# Antibody Fv against a TonB C-terminal domain protein

The target is a TonB C-terminal domain-containing protein from Sphaerotilaceae.

Target sequence: MFERNKGAIYALYNRALREDPSLQGKVVLELKIAPAGDVVGVRIVSSELHASELEGKLLARVRQFDFGAKDVEQMVVSWPVDFLPS

Starting antibody, heavy chain then light chain, each numbered sequentially as shown: VH: EVQLVESGGGLVQPGGSLRLSCAASGFTVSSYDMNWVRQAPGKGLEWVSYIEDGSSSTYYADSVKGRFTISRDNAKNSLYLQMNSLRAEDTAVYYCARLTEYRSYSNSSFVMAYWGQGTLVTVSS VL: DIVMTQSPLSLPVTPGEPASISCRSSQSLLFQKFMILLDWYLQKPGQSPQLLIYLASKRASGVPDRFSGSGSGTDFTLKISRVEAEDVGVYYCMQNLKLFTFGQGTRLEIK

Co-folded model of the target and the binder:
Amino acid sequence: MFERNKGAIYALYNRALREDPSLQGKVVLELKIAPAGDVVGVRIVSSELHASELEGKLLARVRQFDFGAKDVEQMVVSWPVDFLPS
Amino acid sequence: EVQLVESGGGLVQPGGSLRLSCAASGFTVSSYDMNWVRQAPGKGLEWVSYIEDGSSSTYYADSVKGRFTISRDNAKNSLYLQMNSLRAEDTAVYYCARLTEYRSYSNSSFVMAYWGQGTLVTVSS
Amino acid sequence: DIVMTQSPLSLPVTPGEPASISCRSSQSLLFQKFMILLDWYLQKPGQSPQLLIYLASKRASGVPDRFSGSGSGTDFTLKISRVEAEDVGVYYCMQNLKLFTFGQGTRLEIK
């Protein structure tokens, strides 16, 4: 599910590192996914980033993801992301 | 249709100043990271400057830091490069380029997918 | 700073034959263990640069499948399986890990 979209998350991280090379840590996102596969809710459950600008961009980008139609009602899923030091 | 048109190039003496413009159409300039890339006559490409979407964060190659300033004017949908204390080695064609997110299956990268036609700056006595 | 070094700098080829261009970075371009932040651009005579390859191996839209990119870490290759006259121009690799740095360019010519 998340593998197809993780590159977009890390591309935003790479951009953020240009301003603050010290950014790193774990973030847990919670997504609400409609039966049509569109994201209808996203929030940060926890974050080690301490970087509100990057966190805002992550939320906005994840709202644009499409997971494809499902034969189920709305899903609530957890997505742990690890931003590794470079 | 995405289009980028550079202007403002010309002949200038060493120590002089020049402002380049890049008029954007088919997209909102503040929604994308924007770059200047230059190419000296008969030479390769050199990245010069970059401004982030939605913010004032700016970045410069070491060769131009302190002399060049990138900016944009959202009302005119345009990108600018203010070049001061010009040197002979700044002689080049200057391109503006838009960073665009390209996705491939599980990956994503921001690439310079759209380029203008360039404007020539000649710094000569 | 990341230095990008291309070889050869001049590449004369016979039409219909394969071509191979090497690019080396002074440090690894592998990001987060899976993203290879290396792009290839072509500048045809009298034209602005155009994107060919991104993420080391992914062809941009409209790029013919005779172009392929490969490599990881610090060593990268662009291959043209069968060179055509329209392929002449200067090929640049560019690192996309720490801002942007282009290689010196490889001029591909028909001999």

Every structure and every binding outcome on this page was computed from modelled interfaces; nothing here was measured.

## Heavy CDR-H2 and light CDR-L1

**Step 1.** Basically, heavy Asp53Glu with light Gln32Trp/Phe34Met pushed predicted binding sharply downward, so the parent stayed. In the parent, heavy Asp53 formed salt bridges with target Arg15 and Lys57. Light Gln32 lay against Tyr10, Tyr13 and Leu84 and hydrogen-bonded to the Leu84 backbone, while light Phe34 covered Lys6, Gly7 and Tyr10. The variant's pose was too uncertain to show replacement contacts. The bulk of Trp32 may have been hard to fit.

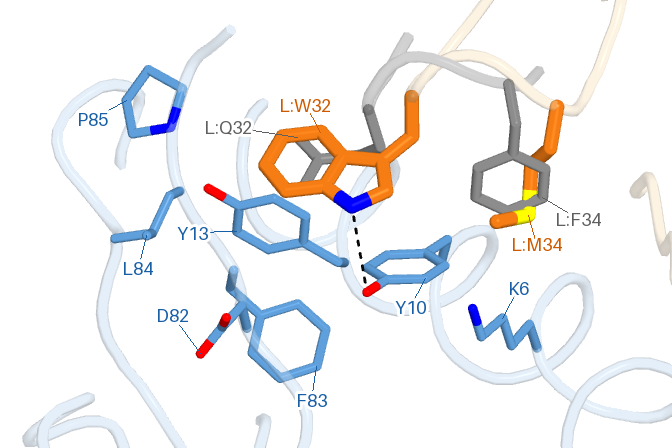
Light Gln32Trp/Phe34Met near target Lys6, Tyr10, Tyr13 and Leu84, with old side chains gray, new ones orange and target residues blue. Throughout, dashed lines are the polar contacts of just the one model drawn; the description keeps to bonds found in a majority of the models.

**Step 2.** For predicted binding to the target, heavy Tyr50Trp/Ser57Asn was inconsequential, and the parent was kept. Tyr50 had hydrogen-bonded to target Arg18 and stacked against it; Trp50 kept only the stacking. Ser57 had hydrogen-bonded to Glu19, whereas Asn57 bonded to Glu53 instead. Both new side chains still suited their charged neighbours, which may be why little changed.

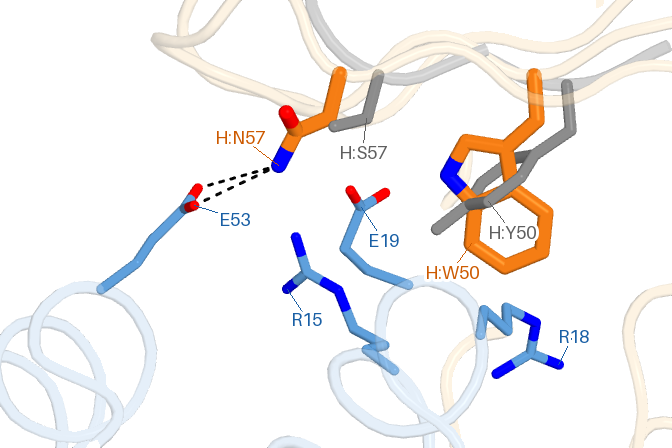
Heavy Tyr50Trp/Ser57Asn beside target Arg15, Arg18, Glu19 and Glu53.

## Heavy CDR-H3 and the light-chain loops

**Step 3.** In silico, the affinity of the variant with heavy Ser106Trp and light Gln32Met/Phe100His was on par with the parent, which remained in place. Heavy Ser106 had paired backbone to backbone with target Gly7; Trp106 leaned on Glu3 and Arg4 instead. Light Met32 kept the contacts with Tyr10, Tyr13 and Leu84 but lost the hydrogen bond. Light position 100 made only slight contact with Arg18 either way, and light Lys33 came away from Leu84. New surface contact may have offset the lost polar ones.

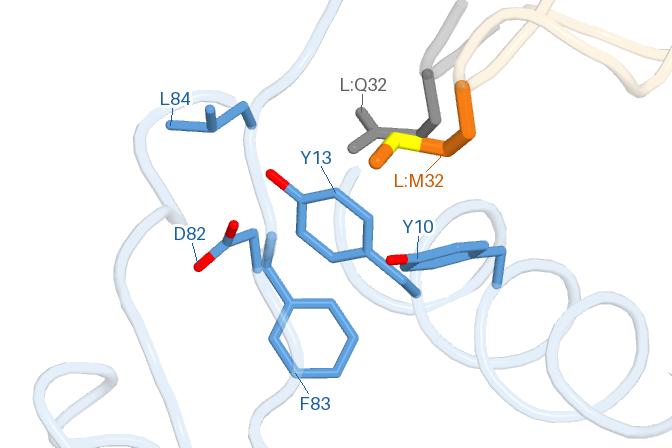
Light Gln32Met beside target Tyr10, Tyr13, Asp82, Phe83 and Leu84.

**Step 4.** Heavy Arg103Phe/Ser106Ala with light Phe34Val, when placed in the parent, unfavorably shifted predicted binding to the target, and was dropped. Heavy Arg103 had hydrogen-bonded to target Asn5 while sitting near the like-charged Arg61, and Ser106 had its backbone pairing with Gly7. Light Phe34 had covered Lys6, Gly7 and Tyr10. No reliable new pose emerged, but the smaller, nonaromatic Val34 probably offered less surface there.

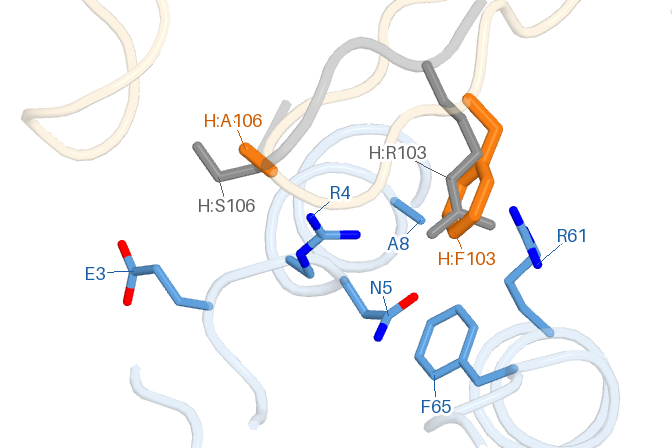
Heavy Arg103Phe/Ser106Ala laid onto the earlier pose, with target Glu3, Arg4, Asn5, Ala8, Arg61 and Phe65.

**Step 5.** In the variant with heavy Ser106Asp and light Leu99Phe, the predicted interaction with the target was greatly strengthened, and both mutations entered the parent. Heavy Asp106 gave up the backbone bond with target Gly7 and only grazed Glu3 and Arg4. Light Phe99 stayed against Arg18, as Leu99 had, and the unchanged heavy Phe110 gained contact with Leu12. An aromatic ring against the positively charged Arg18 is a plausible contributor, though the contacts do not explain so large a gain.

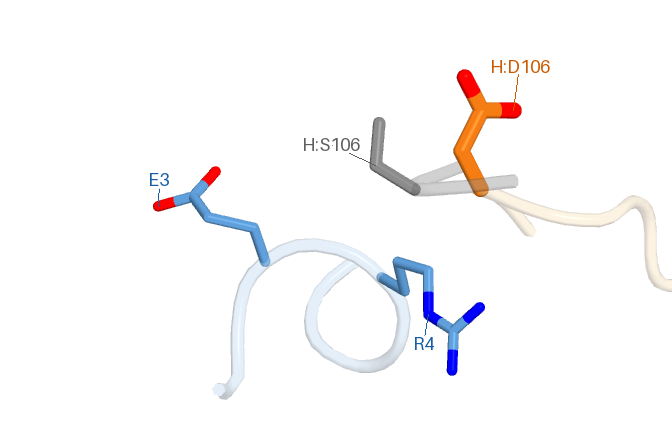
Heavy Ser106Asp beside target Glu3 and Arg4.

**Step 6.** Basically, heavy Glu52Gln/Ser108Tyr with light Phe34Lys pushed predicted binding downward, leaving the parent unchanged. The antibody also settled in a different pose. Heavy Glu52 had sat near the like-charged target residues Glu19 and Glu53; Gln52 now bonded to Asn5 and lay against Ala8 and Phe65. Heavy residue 108 moved from Ala8 to Gly56 and Lys57. Light Lys34 held no steady contact, perhaps because a positive charge suited the area near target Lys6 poorly.

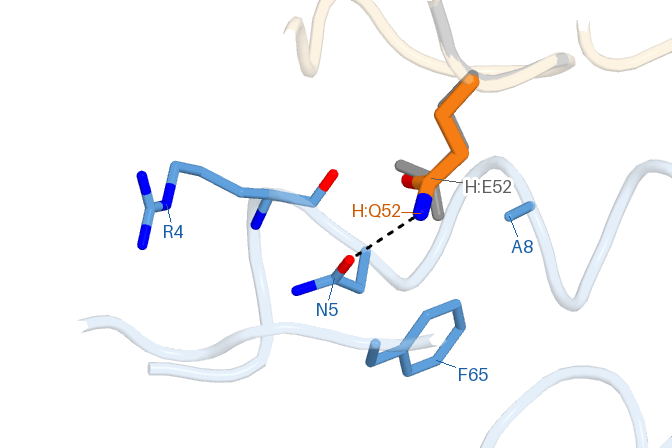
Heavy Glu52Gln with target Arg4, Asn5, Ala8 and Phe65, the old binder laid onto the new pose.

**Step 7.** For predicted binding to the target, heavy Asp53Asn with light Gln32Arg/Phe99Leu was harmful, and the parent stood. Light Arg32 added hydrogen bonds to target Tyr10 and to the backbones of Asp82 and Ser86, keeping the one to Leu84. Light Leu99 still touched Arg18. Heavy Asn53, however, lost the salt bridges with Arg15 and Lys57, and heavy Tyr50 lost its contacts with Arg18. Heavy Glu52 picked up Lys57, but the missing charge at position 53 probably still cost the design.

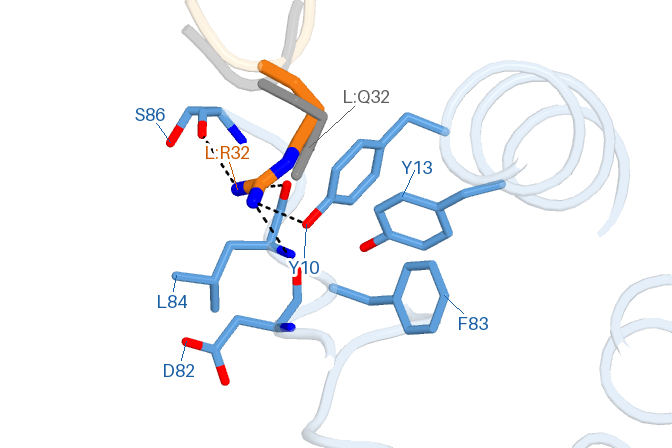
Light Gln32Arg beside target Tyr10, Tyr13, Asp82, Phe83, Leu84 and Ser86.

## Heavy CDR-H1, CDR-H2 and their neighbours

**Step 8.** In silico, the affinity of the heavy Asp33Asn/Ser55Val/Tyr59Ala variant improved over the parent, and all three mutations were carried forward. Asn33 lost the salt bridge with target Arg15, and Ala59 lost Tyr59's contacts with Arg18 and Glu19. Val55 settled against Glu53. Nearby, heavy Glu52 gained a salt bridge with Arg15, while heavy Tyr50 exchanged its hydrogen bond to Arg18 for one to Glu19. Glu52 may thus have made up for the lost charge at position 33.

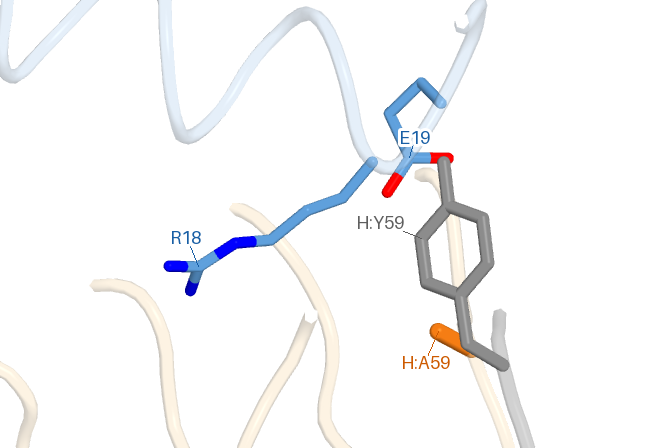
Heavy Tyr59Ala beside target Arg18 and Glu19.

**Step 9.** Heavy Asp53Asn/Ser109Pro with light Phe34Leu, when placed in the parent, strongly and unfavorably shifted predicted binding to the target, and was not kept. Heavy Asp53 had bridged target Arg15 and Lys57, heavy Ser109 had only brushed Ala11, and light Phe34 had covered Lys6, Gly7 and Tyr10. The new pose was unreliable. Neutral Asn53 could not replace the salt bridges, a likely part of the loss.

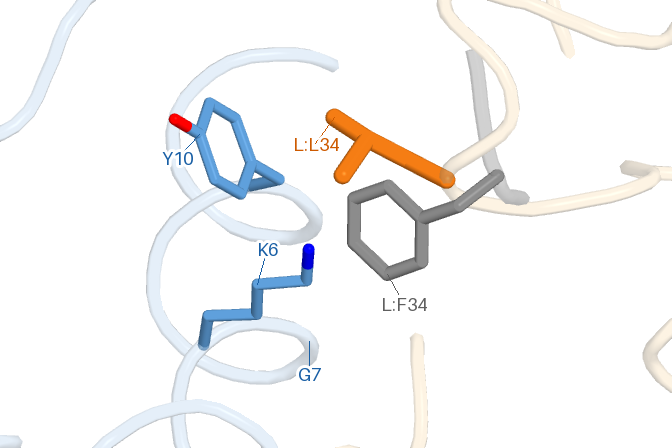
Light Phe34Leu laid onto the earlier pose, with target Lys6, Gly7 and Tyr10.

**Step 10.** In the heavy Glu52Leu/Val55Arg/Ser108Arg variant, the predicted interaction with the target was severely weakened, so the parent held. Glu52 had formed salt bridges with target Arg15 and Lys57, despite lying near Glu19. Val55 had rested on Glu53, and Ser108 on Ala8. The model gave no dependable replacement contacts, but uncharged Leu52 could not have kept the salt bridges, which probably hurt.

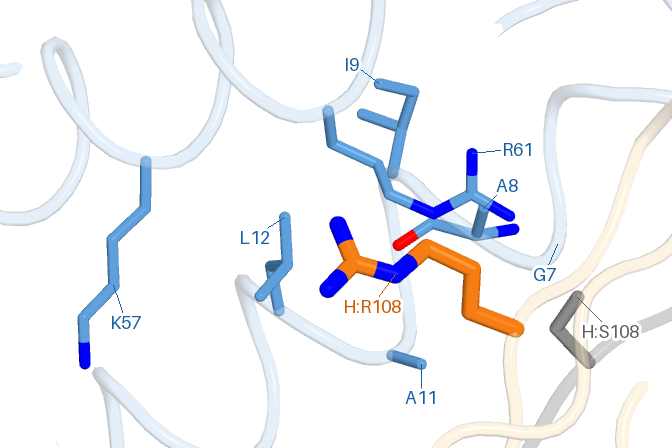
Heavy Ser108Arg laid onto the earlier pose, with target Gly7, Ala8, Ala11, Lys57 and Arg61 among the residues drawn.

## Light CDR-L3 and its surroundings

**Step 11.** Basically, light Leu97Thr/Phe100Tyr pushed predicted binding downward, and the parent was retained. Leu97 had made a backbone hydrogen bond to target Asn14; Thr97 lost it, although neighbouring light Asn96 formed one there. Tyr100 bonded to and stacked on Arg18, which Phe100 had only grazed. On contacts alone this looks close to an even trade, so the decline is not explained.

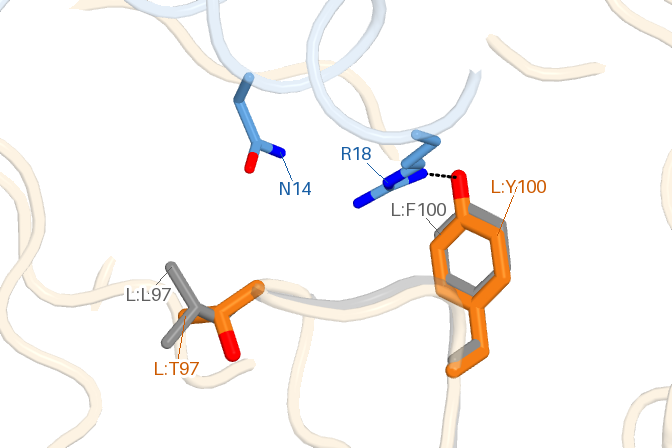
Light Leu97Thr/Phe100Tyr beside target Asn14 and Arg18.

**Step 12.** For predicted binding to the target, heavy Glu52Gln/Glu101Gln with light Gln32Tyr was very harmful, and none of it was kept. Heavy Glu52 had bridged target Arg15 and Lys57, and heavy Glu101 had bridged Arg61. Light Gln32 had combined packing on Tyr10, Tyr13 and Leu84 with its bond to the Leu84 backbone. The variant's pose could not be trusted, but removing two negative charges opposite basic residues is a likely cause.

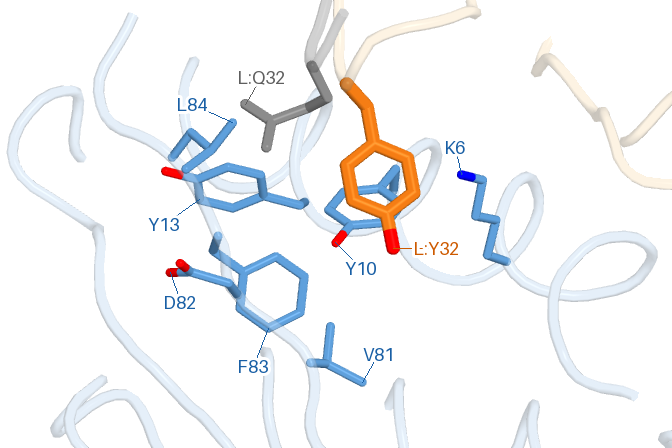
Light Gln32Tyr laid onto the earlier pose, with target Lys6, Tyr10, Tyr13, Asp82 and Leu84 among the residues drawn.

**Step 13.** In silico, the affinity of the variant with heavy Asp106Thr and light Leu97Val/Phe100Gly declined far below the parent, which stayed. Heavy Thr106 still only skimmed target Glu3 and Arg4, now reaching Gly7 as well. Light Val97 kept the backbone bond to Asn14. Light Gly100, lacking a side chain, lost the slight contact with Arg18, and light Gln32 drew away from Leu84. These modest changes do not account for the size of the drop.

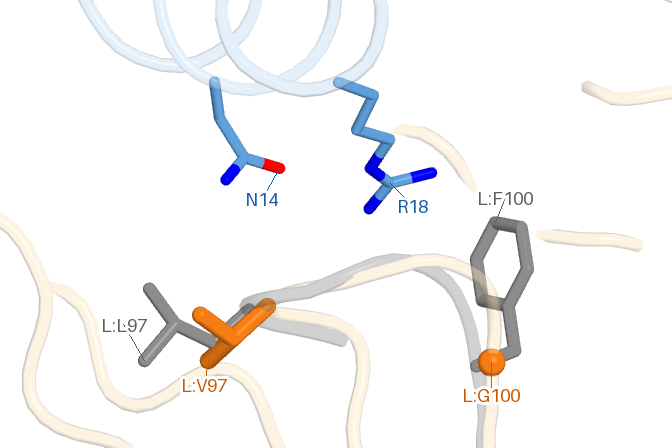
Light Leu97Val/Phe100Gly beside target Asn14 and Arg18.

## The heavy CDR-H3 tip and flanking contacts

**Step 14.** Heavy Ser109Met/Phe110Lys, when placed in the parent, strongly and unfavorably shifted predicted binding to the target, and was rejected. Ser109 had barely met target Ala11, but Phe110 had packed against Ala11, Leu12 and Arg15. The new pose was not dependable. Lys110 would bring a positive charge towards Arg15 in place of a greasy ring, a probable mismatch.

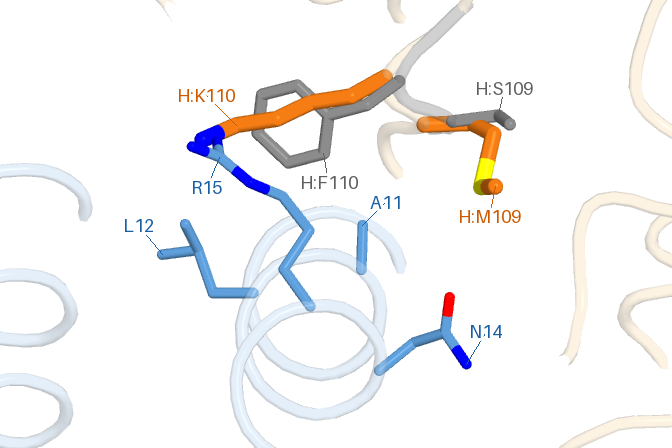
Heavy Phe110Lys/Ser109Met laid onto the earlier pose, with target Ala11, Leu12, Asn14 and Arg15.

**Step 15.** In the variant with heavy Tyr105Trp and light Gln32Lys, the predicted interaction with the target was severely weakened, and the parent remained. Heavy Tyr105 had hydrogen-bonded to and stacked on target Arg4; Trp105 hardly met it. Light Lys32 kept its bond to the Leu84 backbone and its contact with Tyr10, but no longer covered Tyr13 or Leu84. Lost contact on both chains plausibly contributed.

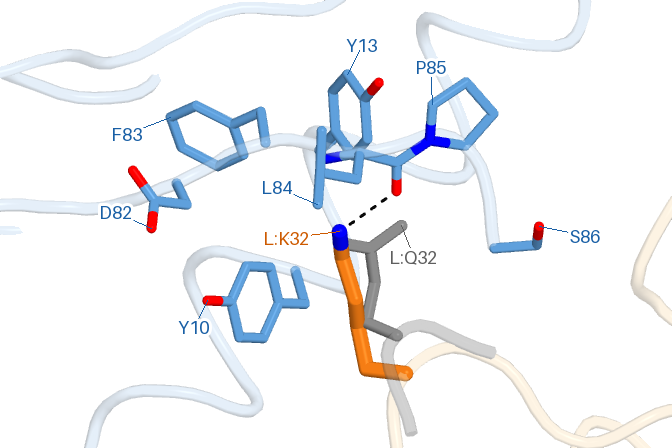
Light Gln32Lys beside target Tyr10, Tyr13, Asp82, Leu84 and Ser86, among other residues drawn.

**Step 16.** Basically, heavy Ala59Tyr/Leu99Glu/Ser109Phe pushed predicted binding upward, and all three mutations joined the parent. Tyr59, the starting residue, regained target Arg18 and Glu19. Glu99 formed salt bridges with Arg15 and Arg18, where Leu99 had barely touched Arg15. Phe109 packed on Ala11 and Asn14. In exchange, heavy Glu52 and Asp53 lost their salt bridges with Arg15. The new negative charge facing two arginines probably helped, but the three mutations were not separated.

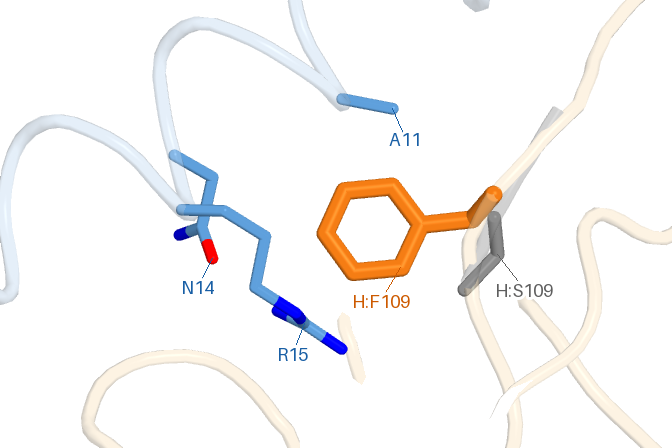
Heavy Ser109Phe beside target Ala11, Asn14 and Arg15.

## The final complex

The parent after step 16 was the best design overall, predicted to bind far better than the start. It differed by heavy Asp33Asn, Ser55Val, Leu99Glu, Ser106Asp and Ser109Phe, and light Leu99Phe.

Final antibody, heavy chain then light chain: VH: EVQLVESGGGLVQPGGSLRLSCAASGFTVSSYNMNWVRQAPGKGLEWVSYIEDGVSSTYYADSVKGRFTISRDNAKNSLYLQMNSLRAEDTAVYYCARETEYRSYDNSFFVMAYWGQGTLVTVSS VL: DIVMTQSPLSLPVTPGEPASISCRSSQSLLFQKFMILLDWYLQKPGQSPQLLIYLASKRASGVPDRFSGSGSGTDFTLKISRVEAEDVGVYYCMQNLKFFTFGQGTRLEIK

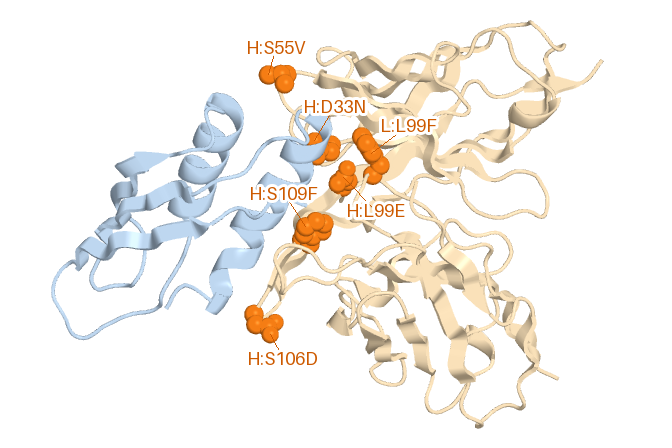
The whole final complex, with the target pale blue, the binder pale orange and side chains that differ from the start shown as orange spheres.

## What this target wants from a binder

The predictions favor acidic heavy-chain residues opposite the target's basic patch. Glu52 and Asp53 facing Lys57, Glu99 facing Arg15 and Arg18, and Glu101 facing Arg61 fill that role in the final model. Every replacement tried at 52, 53 or 101 came with a predicted loss, even the charge-preserving Asp53Glu, though always alongside other mutations. Asp33 was dispensable in the one combination that changed it.

They also favor aromatic side chains where the target offers small, greasy or arginine surfaces: heavy Phe109 and Phe110 near Ala11, heavy Tyr105 on Arg4, and light Phe99 on Arg18. Light Phe34 is worth keeping over Lys6, Gly7 and Tyr10, since Met, Val, Lys and Leu all appeared in weaker variants. At heavy 109, Phe came with a gain, while Pro and Met came with large losses in other combinations.

Light Gln32 suits its mixed site, packing on Tyr10, Tyr13 and Leu84 while bonding to the Leu84 backbone. Met was tolerated in its combination; Trp, Tyr, Arg and Lys all came with losses. Heavy Tyr59 is less clear-cut, as both its removal and its return accompanied gains. Heavy Asp106 has support, but its contacts do not explain why.

The things to avoid, as far as these predictions go, are neutralizing the acidic residues that face the basic patch, placing lysine at heavy 110 or light 34, and trading light Gln32 for a large aromatic or basic side chain. Because mutations were always tested together, these are leanings rather than isolated effects.